Biochemist: Which surface of the target does the binder cover? The target is shikimate kinase from Candidatus Omnitrophota: MKNIYLVGFMATGKTAVAKILAGRLNLKLVDMDAEIEAREKMPISEIFRLKGEPYFRDLEKGFIKRLARGEGQAVACGGGVFVDPENIGTMKKSGVVICLTSKPETILRRTAADASRPLLNVADPQKKIEELLEKRRPFYAQAHHTIDCDALSVEESAQAVLNILQHERL

The binder is a 69-residue minibinder that starts as: MSDEEDRRLFSFAEYLYYIVKDNSGEEARKLLEEAGEEFIEKTGSDDPEFIKEVKEFANLFAFLLSLKQ

Backbone model:
């Protein structure tokens, strides 16, 4: 079975969906961020701070190249993976790329502990997330498929992925 | 802003995300502030729009952290 790469902005549930897919399809679960942290023996925030962004991007690119030589993997990709043209090409040639999306307001609620509180004295955080997503849209649009996860549970999102894979030659 | 500055802002926002993911409380707030200052210094840009965007992203993630508790 080909690799399945889940890409998209942060807080869209990529790891949780990948875990369900791995279990249902008998695939190897790969959480790229977790594997990088395990190999480097430090959190990614510390990798950025101590070793720099170019070092971290090289770790991601090397990991994608290694994954592309294999098959049968359900891969949760970090948010910055699918914006490098080399990674985009490698992933699309070695598997099915599925982008998970959510609306900015959903992303905001998922990153906040209590979304019921009014947003007082803060610059428009929803607008800022919208701007960030819009700048990323040209990259994420290059995925083979996109799933709007806004109204979906993690389980429903995984089922939507499974439905797409039924129509692929896998 | 240039396409290169946009790409740098995307990477910077991702770093802020990992700061909030990996840390909490006053330590996280300190790291967010330091990250914004360092990023402006390292790029050497004096473009007011770029500096504004960096600060707005740092403020966004500081706000998200305050909601996370």
């Amino acid at each position: 079975m080909k690799n399945i790469y889940l890409v998209g902005f942060m807080a869209t549930g990529k790891t949780a969906v990948a875990k369900i897919l791995a279990g249902r399809l008998n695939l190897k679960l790969v959480d790229m961020d977790a594997e990088i942290e395990a190999r480097e023996k430090m959190p990614i925030s510390e990798i950025f701070r101590l070793k720099g962004e170019p070092y971290f991007r090289d770790l991601e690119k090397g990991f994608i190249k290694r994954l592309a030589r294999g098959e049968g993997q359900a891969v949760a990709c970090g948010g910055g993976v699918f914006v490098d043209p080399e990674n985009i090409g490698t992933m699309k040639k070695s598997g099915v790329v599925i982008c998970l999306t959510s609306k900015p307001e959903t992303i905001l609620r998922r990153t906040a502990a209590d979304a019921s509180r009014p947003l007082l004295n803060v610059a428009d955080p929803q607008k800022k997330i919208e701007e960030l997503l819009e700048k990323r849209r040209p990259f994420y649009a290059q995925a083979h498929h996109t799933i709007d996860c806004d109204a979906l549970s993690v389980e429903e999102s995984a089922q939507a992925v499974l439905n797409i894979l039924q129509h692929e030659r896998l | 802003m240039s396409d290169e500055e946009d790409r740098r802002l995307f990477s910077f926002a991702e770093y802020l995300y990992y700061i909030v993911k990996d840390n909490s409380g006053e330590e996280a707030r300190k790291l967010l502030e330091e990250a914004g200052e360092e990023f402006i210094e390292k790029t050497g840009s004096d473009d007011p729009e770029f500096i504004k965007e960096v600060k707005e992203f740092a403020n966004l993630f500081a706000f998200l952290l305050s909601l996370k508790q």

Structural biologist: The binder's first helix lies across target M10, the I44 to R49 stretch and R57. Its third helix covers target residues from L108 to L132. All structures here are computed, and each verdict on binding rests on a prediction about the interface, not a measurement. Each mutant is compared with the reference, the best design so far.

Biochemist: What do the binder replacements E14Q, E53Y and F57E do?

Structural biologist: Binder E14 pairs with target R57 and hydrogen-bonds to the G80 backbone, binder E53 pairs with target K128, and binder F57 rests on K128 and L132. This mutant is predicted to bind worse. No reliable placement emerges, so I can only suspect the loss of two salt bridges and a hydrophobic contact.

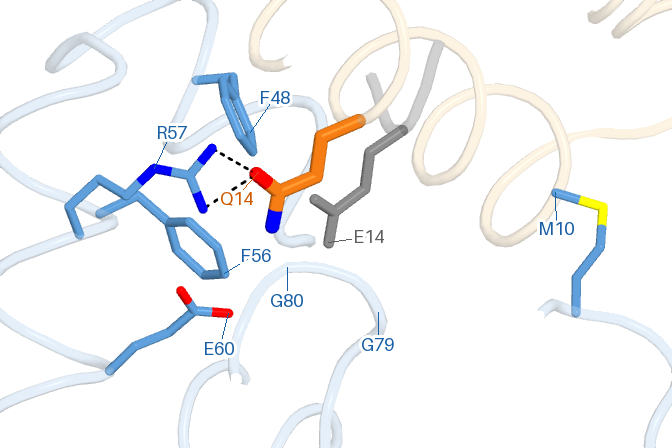
Binder E14Q near target R57, E60 and G80, with the old side chain gray, the new one orange and target residues blue. These views use one predicted model apiece and draw its polar contacts as dashes; only those that persist from model to model count as bonds in the text.

Biochemist: And A13L, F61L and L64M?

Structural biologist: These touch target L132, M10, and the L108/T111 pair, respectively. Predicted affinity is about unchanged, so the reference stays. The binder shifts: its L13 adds target F9, its L61 only grazes L108, and its M64 meets L108, A112 and A115. Hydrophobic gains and losses may cancel.

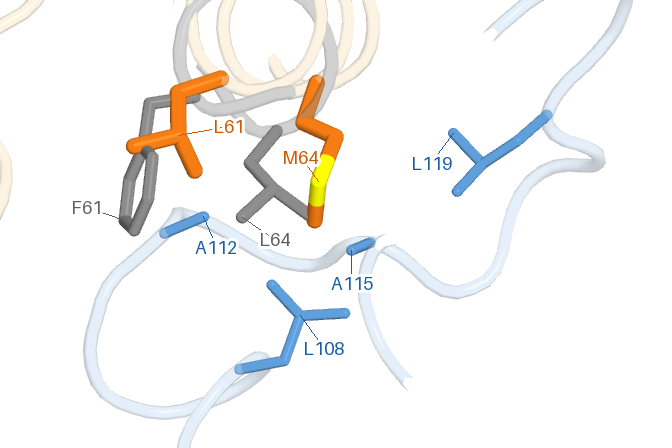
L64M and F61L near target L108, A112 and A115, with the old binder laid onto the new pose.

Biochemist: What about Y15W, D22E and K68R?

Structural biologist: Binder Y15 lies against target S45, F48 and R49, binder D22 hydrogen-bonds to S45, and binder K68 brushes T111. The calculation favors this mutant, which becomes the reference. Binder W15 adds a hydrogen bond to the target's S45 backbone, E22 adds one to the I44 backbone, and R68 settles against A112. Backbone groups plausibly make good anchors, though no single replacement can take the credit.

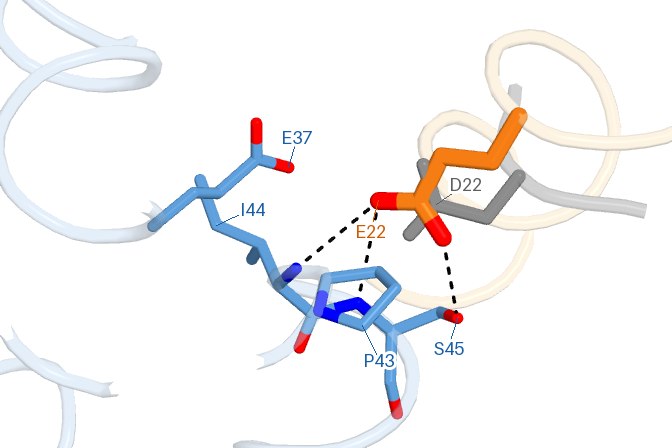
D22E beside target P43, I44 and S45.

Biochemist: How do E14A and L64Y fare?

Structural biologist: Binder E14 bridges to target R57 while touching M10 and F48; binder L64 sits on L108 and T111. The pair is expected to reduce affinity sharply and is dropped. The alanine hardly reaches target R57, the tyrosine trades L108 for I129, and the binder moves. Lost charge pairing, added bulk or both could be responsible.

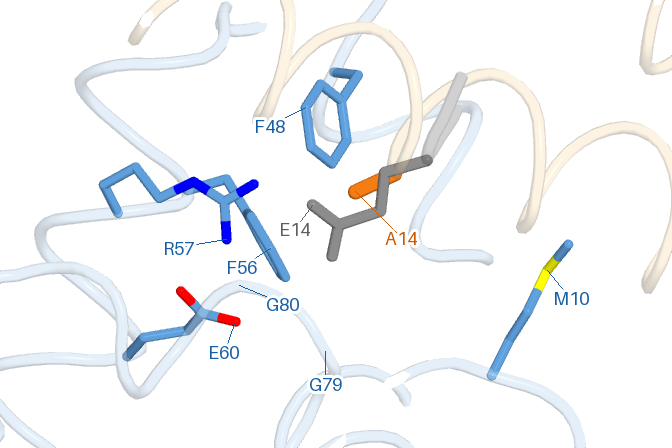
E14A near target M10, F48 and R57.

Biochemist: And D6E, F10W and L64I?

Structural biologist: Binder D6 pairs with target K135, binder F10 lies on L132 and R136, and binder L64 on L108 and T111. The calculation shows no real preference, and the reference stands. The glutamate keeps the salt bridge, the tryptophan moves onto target K135, and the isoleucine retains only T111. Keeping each side chain's character may explain the tolerance.

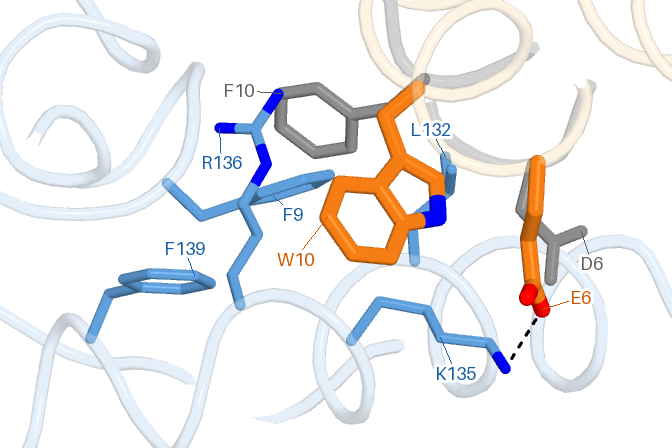
F10W and D6E near target L132, K135 and R136.

Biochemist: What happens with E14D and F57Y?

Structural biologist: Binder E14 pairs with target R57 but also sits near the acidic E60; binder F57 covers K128 and L132. This mutant is predicted to bind about as well, so neither replacement is adopted. The aspartate bridges both target R57 and R136, while the tyrosine keeps only L132. A gain at one site might offset a loss at the other.

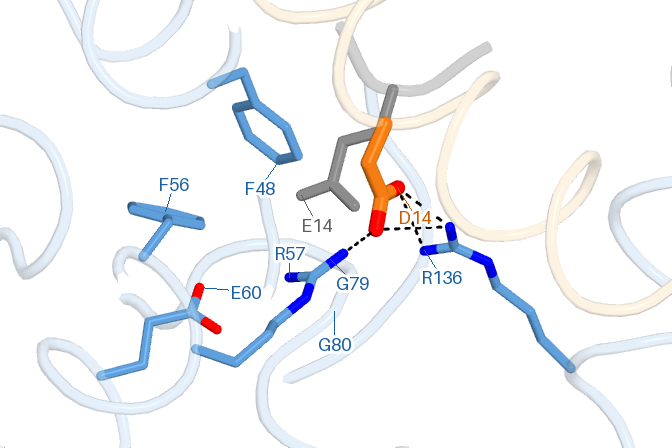
E14D near target R57, E60 and R136.

Biochemist: Suppose E14D comes with K42R instead?

Structural biologist: Binder E14 again starts with its single bridge to target R57, and binder K42, on the middle helix, hydrogen-bonds to the R49 backbone. These replacements are expected to enhance affinity, and both enter the reference. Binder D14 engages target R57 and R136, binder R42 bonds to the backbones of F48 and R49, and binder F10 gains a backbone hydrogen bond to R136. Since E14D with F57Y changes little, the accompanying replacement seems to matter.

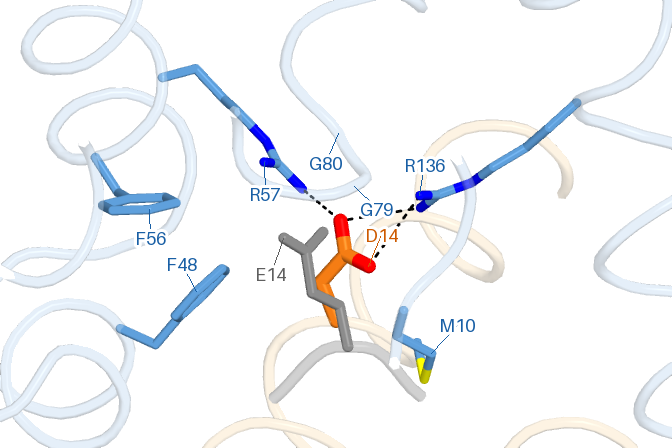
E14D near target R57, G80 and R136.

Biochemist: What of D14S, R42Q and L64R?

Structural biologist: Binder D14 and R42 make the bonds just described, and binder L64 touches target L108. The mutant is disfavored by the calculation. In a shifted pose, the serine hydrogen-bonds to target R57 without pairing charges, the glutamine has no lasting contact, and the arginine skims A112 and P118. Weakening three anchors probably outweighs new salt bridges from binder D3 and D6.

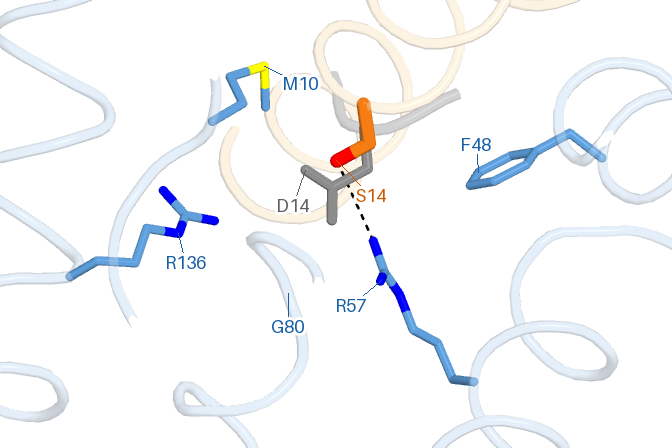
D14S near target F48, R57 and R136.

Biochemist: And D14N, E38G and E53I?

Structural biologist: Binder D14 holds the two target arginines, binder E38 grazes R49, and binder E53 pairs with K128. Predicted binding is worse, leaving the reference in place. The asparagine makes only glancing contacts, the glycine none that persist, and the isoleucine simply leans on target K128. Asparagine resembles aspartate in shape, suggesting that charge matters, although the other replacements cloud the comparison.

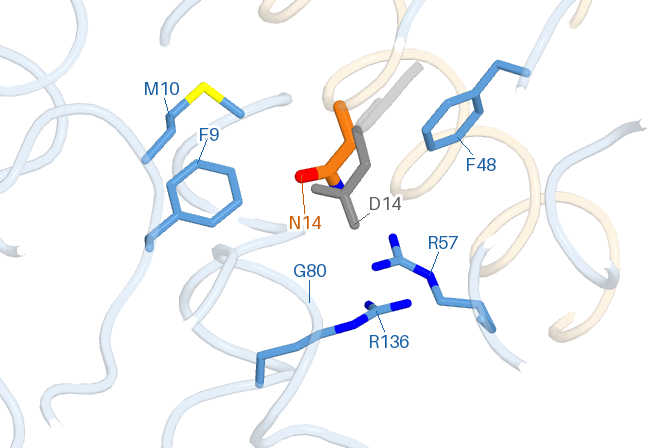
D14N near target F9, M10, R57 and R136.

Biochemist: Where do Y18E, L64E and R68Q lead?

Structural biologist: Binder Y18 hydrogen-bonds to target D33 and nestles among I44, S45, F48 and F56. Binder L64 touches target L108, and binder R68 touches A113. This mutant is predicted to bind much worse. Binder E18 faces the acidic target D33 and E37, binder E64 leaves L108, and binder Q68 loses contact. Repulsion and lost hydrophobic packing are likely causes.

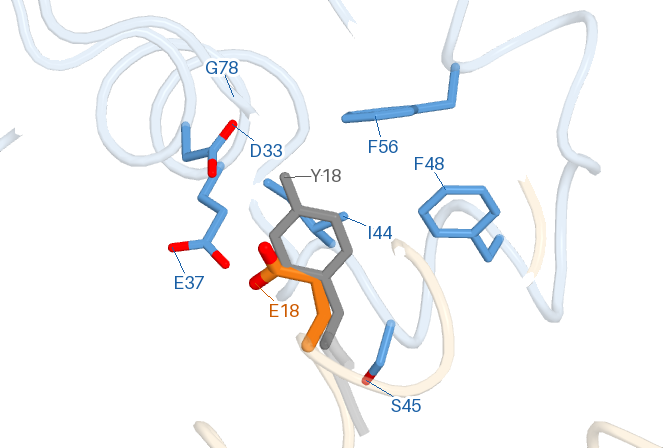
Y18E near target D33, E37, I44 and F48.

Biochemist: How about A13V, F63K and L64I?

Structural biologist: Binder A13 touches target L132, binder F63 spans L119, V122 and P125, and binder L64 meets L108. The calculation strongly favors this mutant, making it the reference. The valine stays on target L132, the lysine keeps just P125, and the isoleucine reaches L108, T111 and A112. Binder R8 also pairs with target E53, and binder F10 reaches F139. A better overall fit is plausible, but L64I also appears in a neutral mutant, so it cannot be singled out.

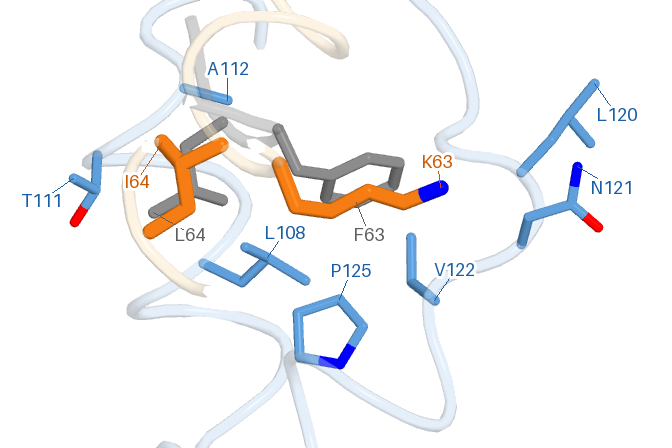
F63K and L64I near target L108, T111, A112 and P125.

Biochemist: And K21L, F57L and F61M?

Structural biologist: Binder K21 brushes target D33, binder F57 covers K128 and L132, and binder F61 lies on M10. A large drop in affinity is expected. Position 21 loses its faint contact, yet the other two keep their partners, so the local contacts explain little. Elsewhere, binder R8 loses its salt bridge, and binder L60 and K63 lose target I129 and P125.

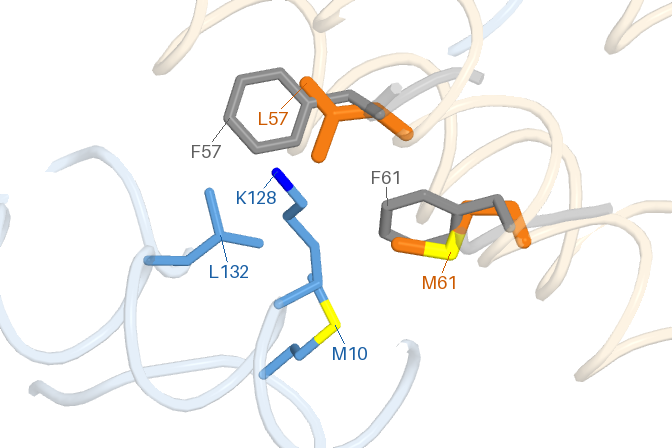
F57L and F61M near target M10, K128 and L132.

Biochemist: What do F10M, K63E and I64E do?

Structural biologist: Binder F10 fits among target V83, K135, R136 and F139, binder K63 touches P125, and binder I64 covers L108, T111 and A112. The calculation disfavors this set. The methionine packs against target K135 alone, though its backbone bond to R136 survives. Binder E63 moves to target L120, and binder E64 scarcely reaches its patch. Both helices appear to give up nonpolar contact.

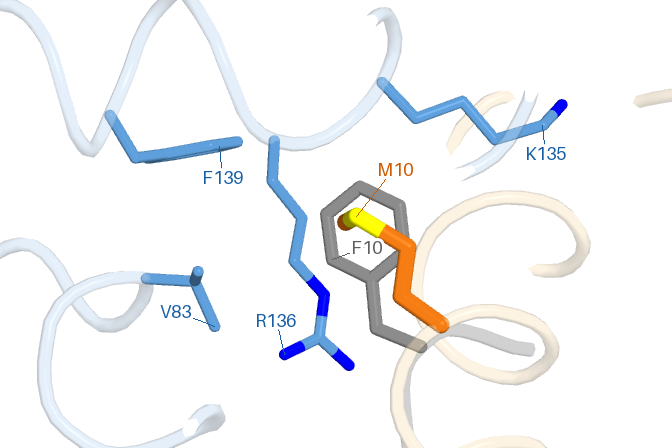
F10M near target V83, K135, R136 and F139.

Biochemist: And E22R with F61D?

Structural biologist: Binder E22 hydrogen-bonds to the target's I44 and S45 backbone and S45 side chain, despite the nearby acid E37. Binder F61 rests on target M10. The mutant is predicted to bind far worse. The pose changes, with the arginine bridging to target E37 and the aspartate to R117. These salt bridges apparently cannot repay the lost hydrogen bonds and aromatic packing.

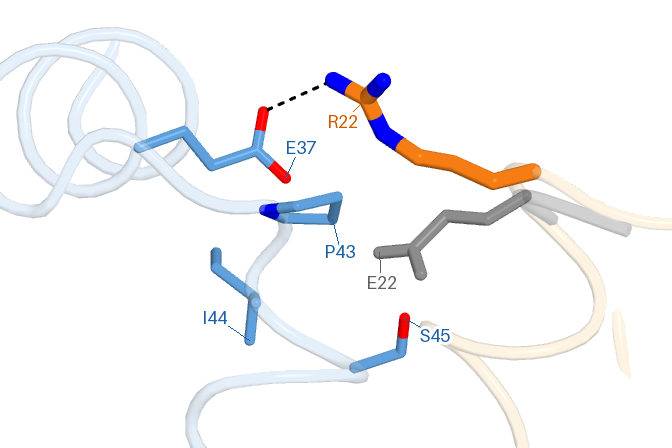
E22R near target E37, I44 and S45.

Biochemist: What about E22V, R42S and L67P?

Structural biologist: Binder E22 and R42 both grip target backbone, and binder L67 lies against target L108 and V122. These replacements are expected to reduce affinity greatly. The valine just brushes target S45, while serine and proline hold no stable contacts. Proline may also distort the third helix, where binder L60, K63 and I64 each lose a partner.

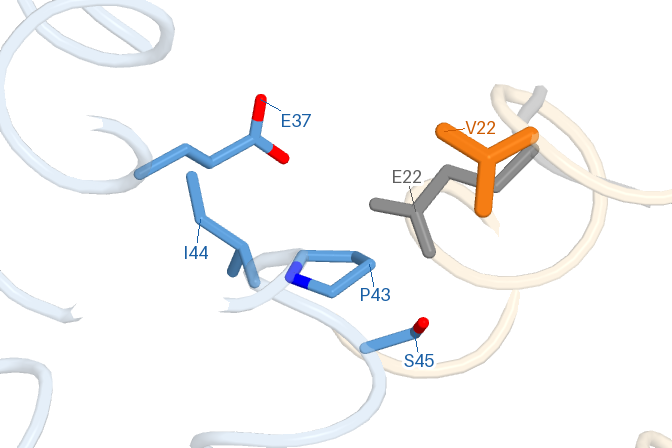
E22V near target P43, I44 and S45.

Biochemist: And F57Y, L67Q and R68K?

Structural biologist: Binder F57 covers target K128 and L132, binder L67 meets L108 and V122, and binder R68 hydrogen-bonds to the T111 and A112 backbone. This combination is disfavored by the calculation. The tyrosine keeps both partners, but the glutamine moves to target L119, with a backbone bond to D114. The lysine touches target A112 and A113 without the arginine's hydrogen bonds. The cost probably lies at the helix end.

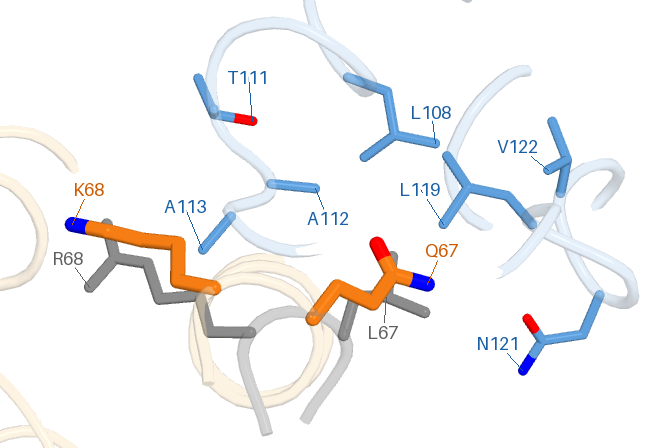
L67Q and R68K near target L108, T111, A112 and L119.

Biochemist: How do F10M, W15F and F39M compare?

Structural biologist: Binder F10 occupies its pocket by target F139, binder W15 packs along S45, F48 and R49 and bonds to the S45 backbone, and binder F39 grazes target E53. Binding is predicted to be worse. Binder M10 packs only on target F139, binder F15 cannot donate the hydrogen bond, and binder M39 loses touch. Binder R42 also releases the target backbone, so several small losses may add up.

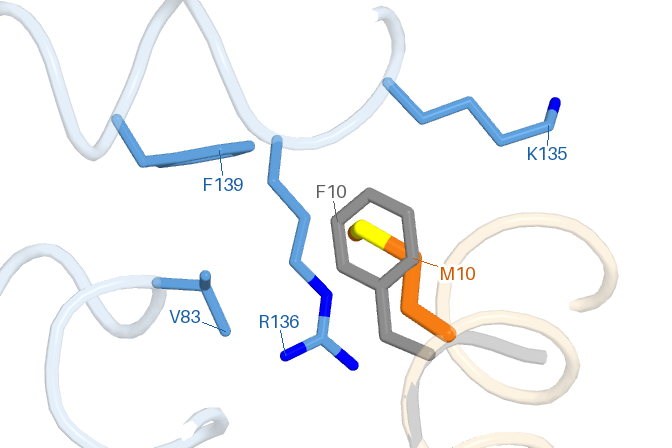
F10M beside target V83, R136 and F139.

Biochemist: And D6F, F39M and F57I?

Structural biologist: Binder D6 and F39 lightly touch target K135 and E53, respectively, while binder F57 covers K128 and L132. The calculation favors this mutant, and it becomes the reference. The new side chains offer little explanation: binder F6 has no consistent partner, M39 still grazes target E53, and I57 keeps only L132. The benefit may be indirect, since binder V13 gains target F9, binder D14 bonds to the G80 backbone, and binder E53 pairs with K135.

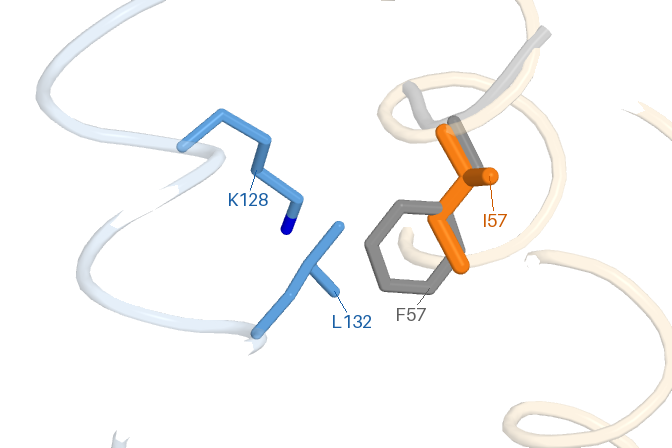
F57I near target K128 and L132.

Biochemist: What happens with E22R, K63S and R68Q?

Structural biologist: Binder E22 bonds to target I44 and S45, binder K63 touches P125, and binder R68 bonds to the T111 and A112 backbone. Affinity is expected to fall steeply. The arginine again pairs with target E37 and forfeits the hydrogen bonds, the serine skims L120, and the glutamine merely touches T111. Losing backbone anchors on both helices is the likely reason.

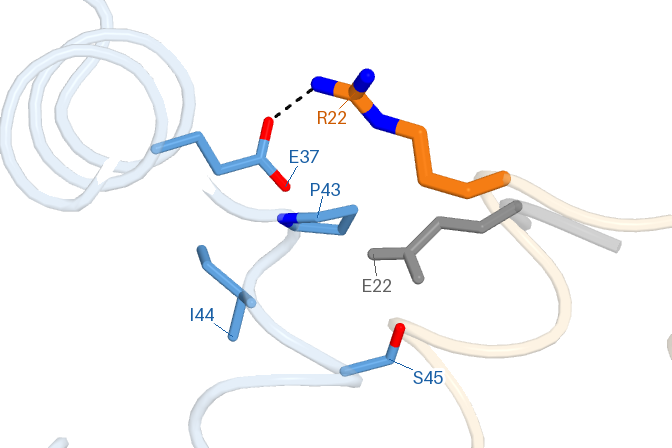
E22R beside target E37, P43 and S45.

Biochemist: Which design comes out best overall?

Structural biologist: The reference reached with D6F, F39M and F57I. It is predicted to bind far better than the start, with a confidently modelled interface. Its sequence is: MSDEEFRRLFSFVDWLYYIVKENSGEEARKLLEEAGEEMIERTGSDDPEFIKEVKEIANLFAKILSLRQ

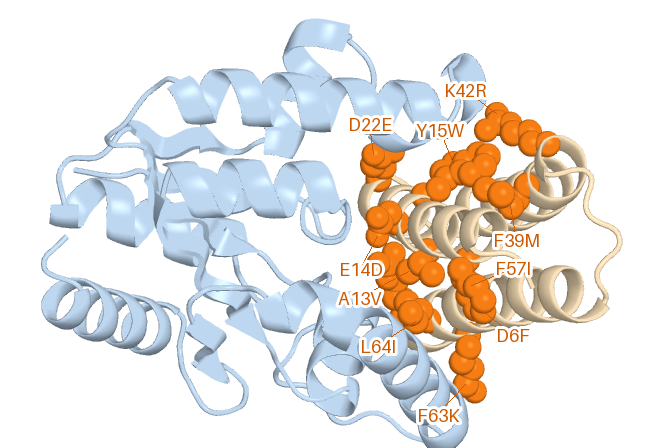
The whole final complex, with the target pale blue, the binder pale orange and side chains that differ from the start as orange spheres.

Biochemist: So what does this target want from a binder?

Structural biologist: The replacements come in groups, so individual preferences are inferences. On the binder's first helix, the predictions favor an aromatic ring at 10 by target F139, an acid at 14 between target R57 and R136, tryptophan at 15 along S45 to R49, and tyrosine at 18 by D33 and F48. They also favor side chains that hydrogen-bond to target backbone: glutamate at 22 and arginines at 42 and 68.

On the binder's third helix, they favor acids at 53 and 56 facing target K128, and hydrophobic residues at 57 against L132, 60 against P125 and I129, 61 against M10, and 64 and 67 against L108 and A112.

They disfavor mutants that remove the charge at binder position 14, put an acid at 18, place a charge or tyrosine at 64, or introduce proline or glutamine at 67. Above all, they argue against giving up the hydrogen bonds at 22, even for a salt bridge.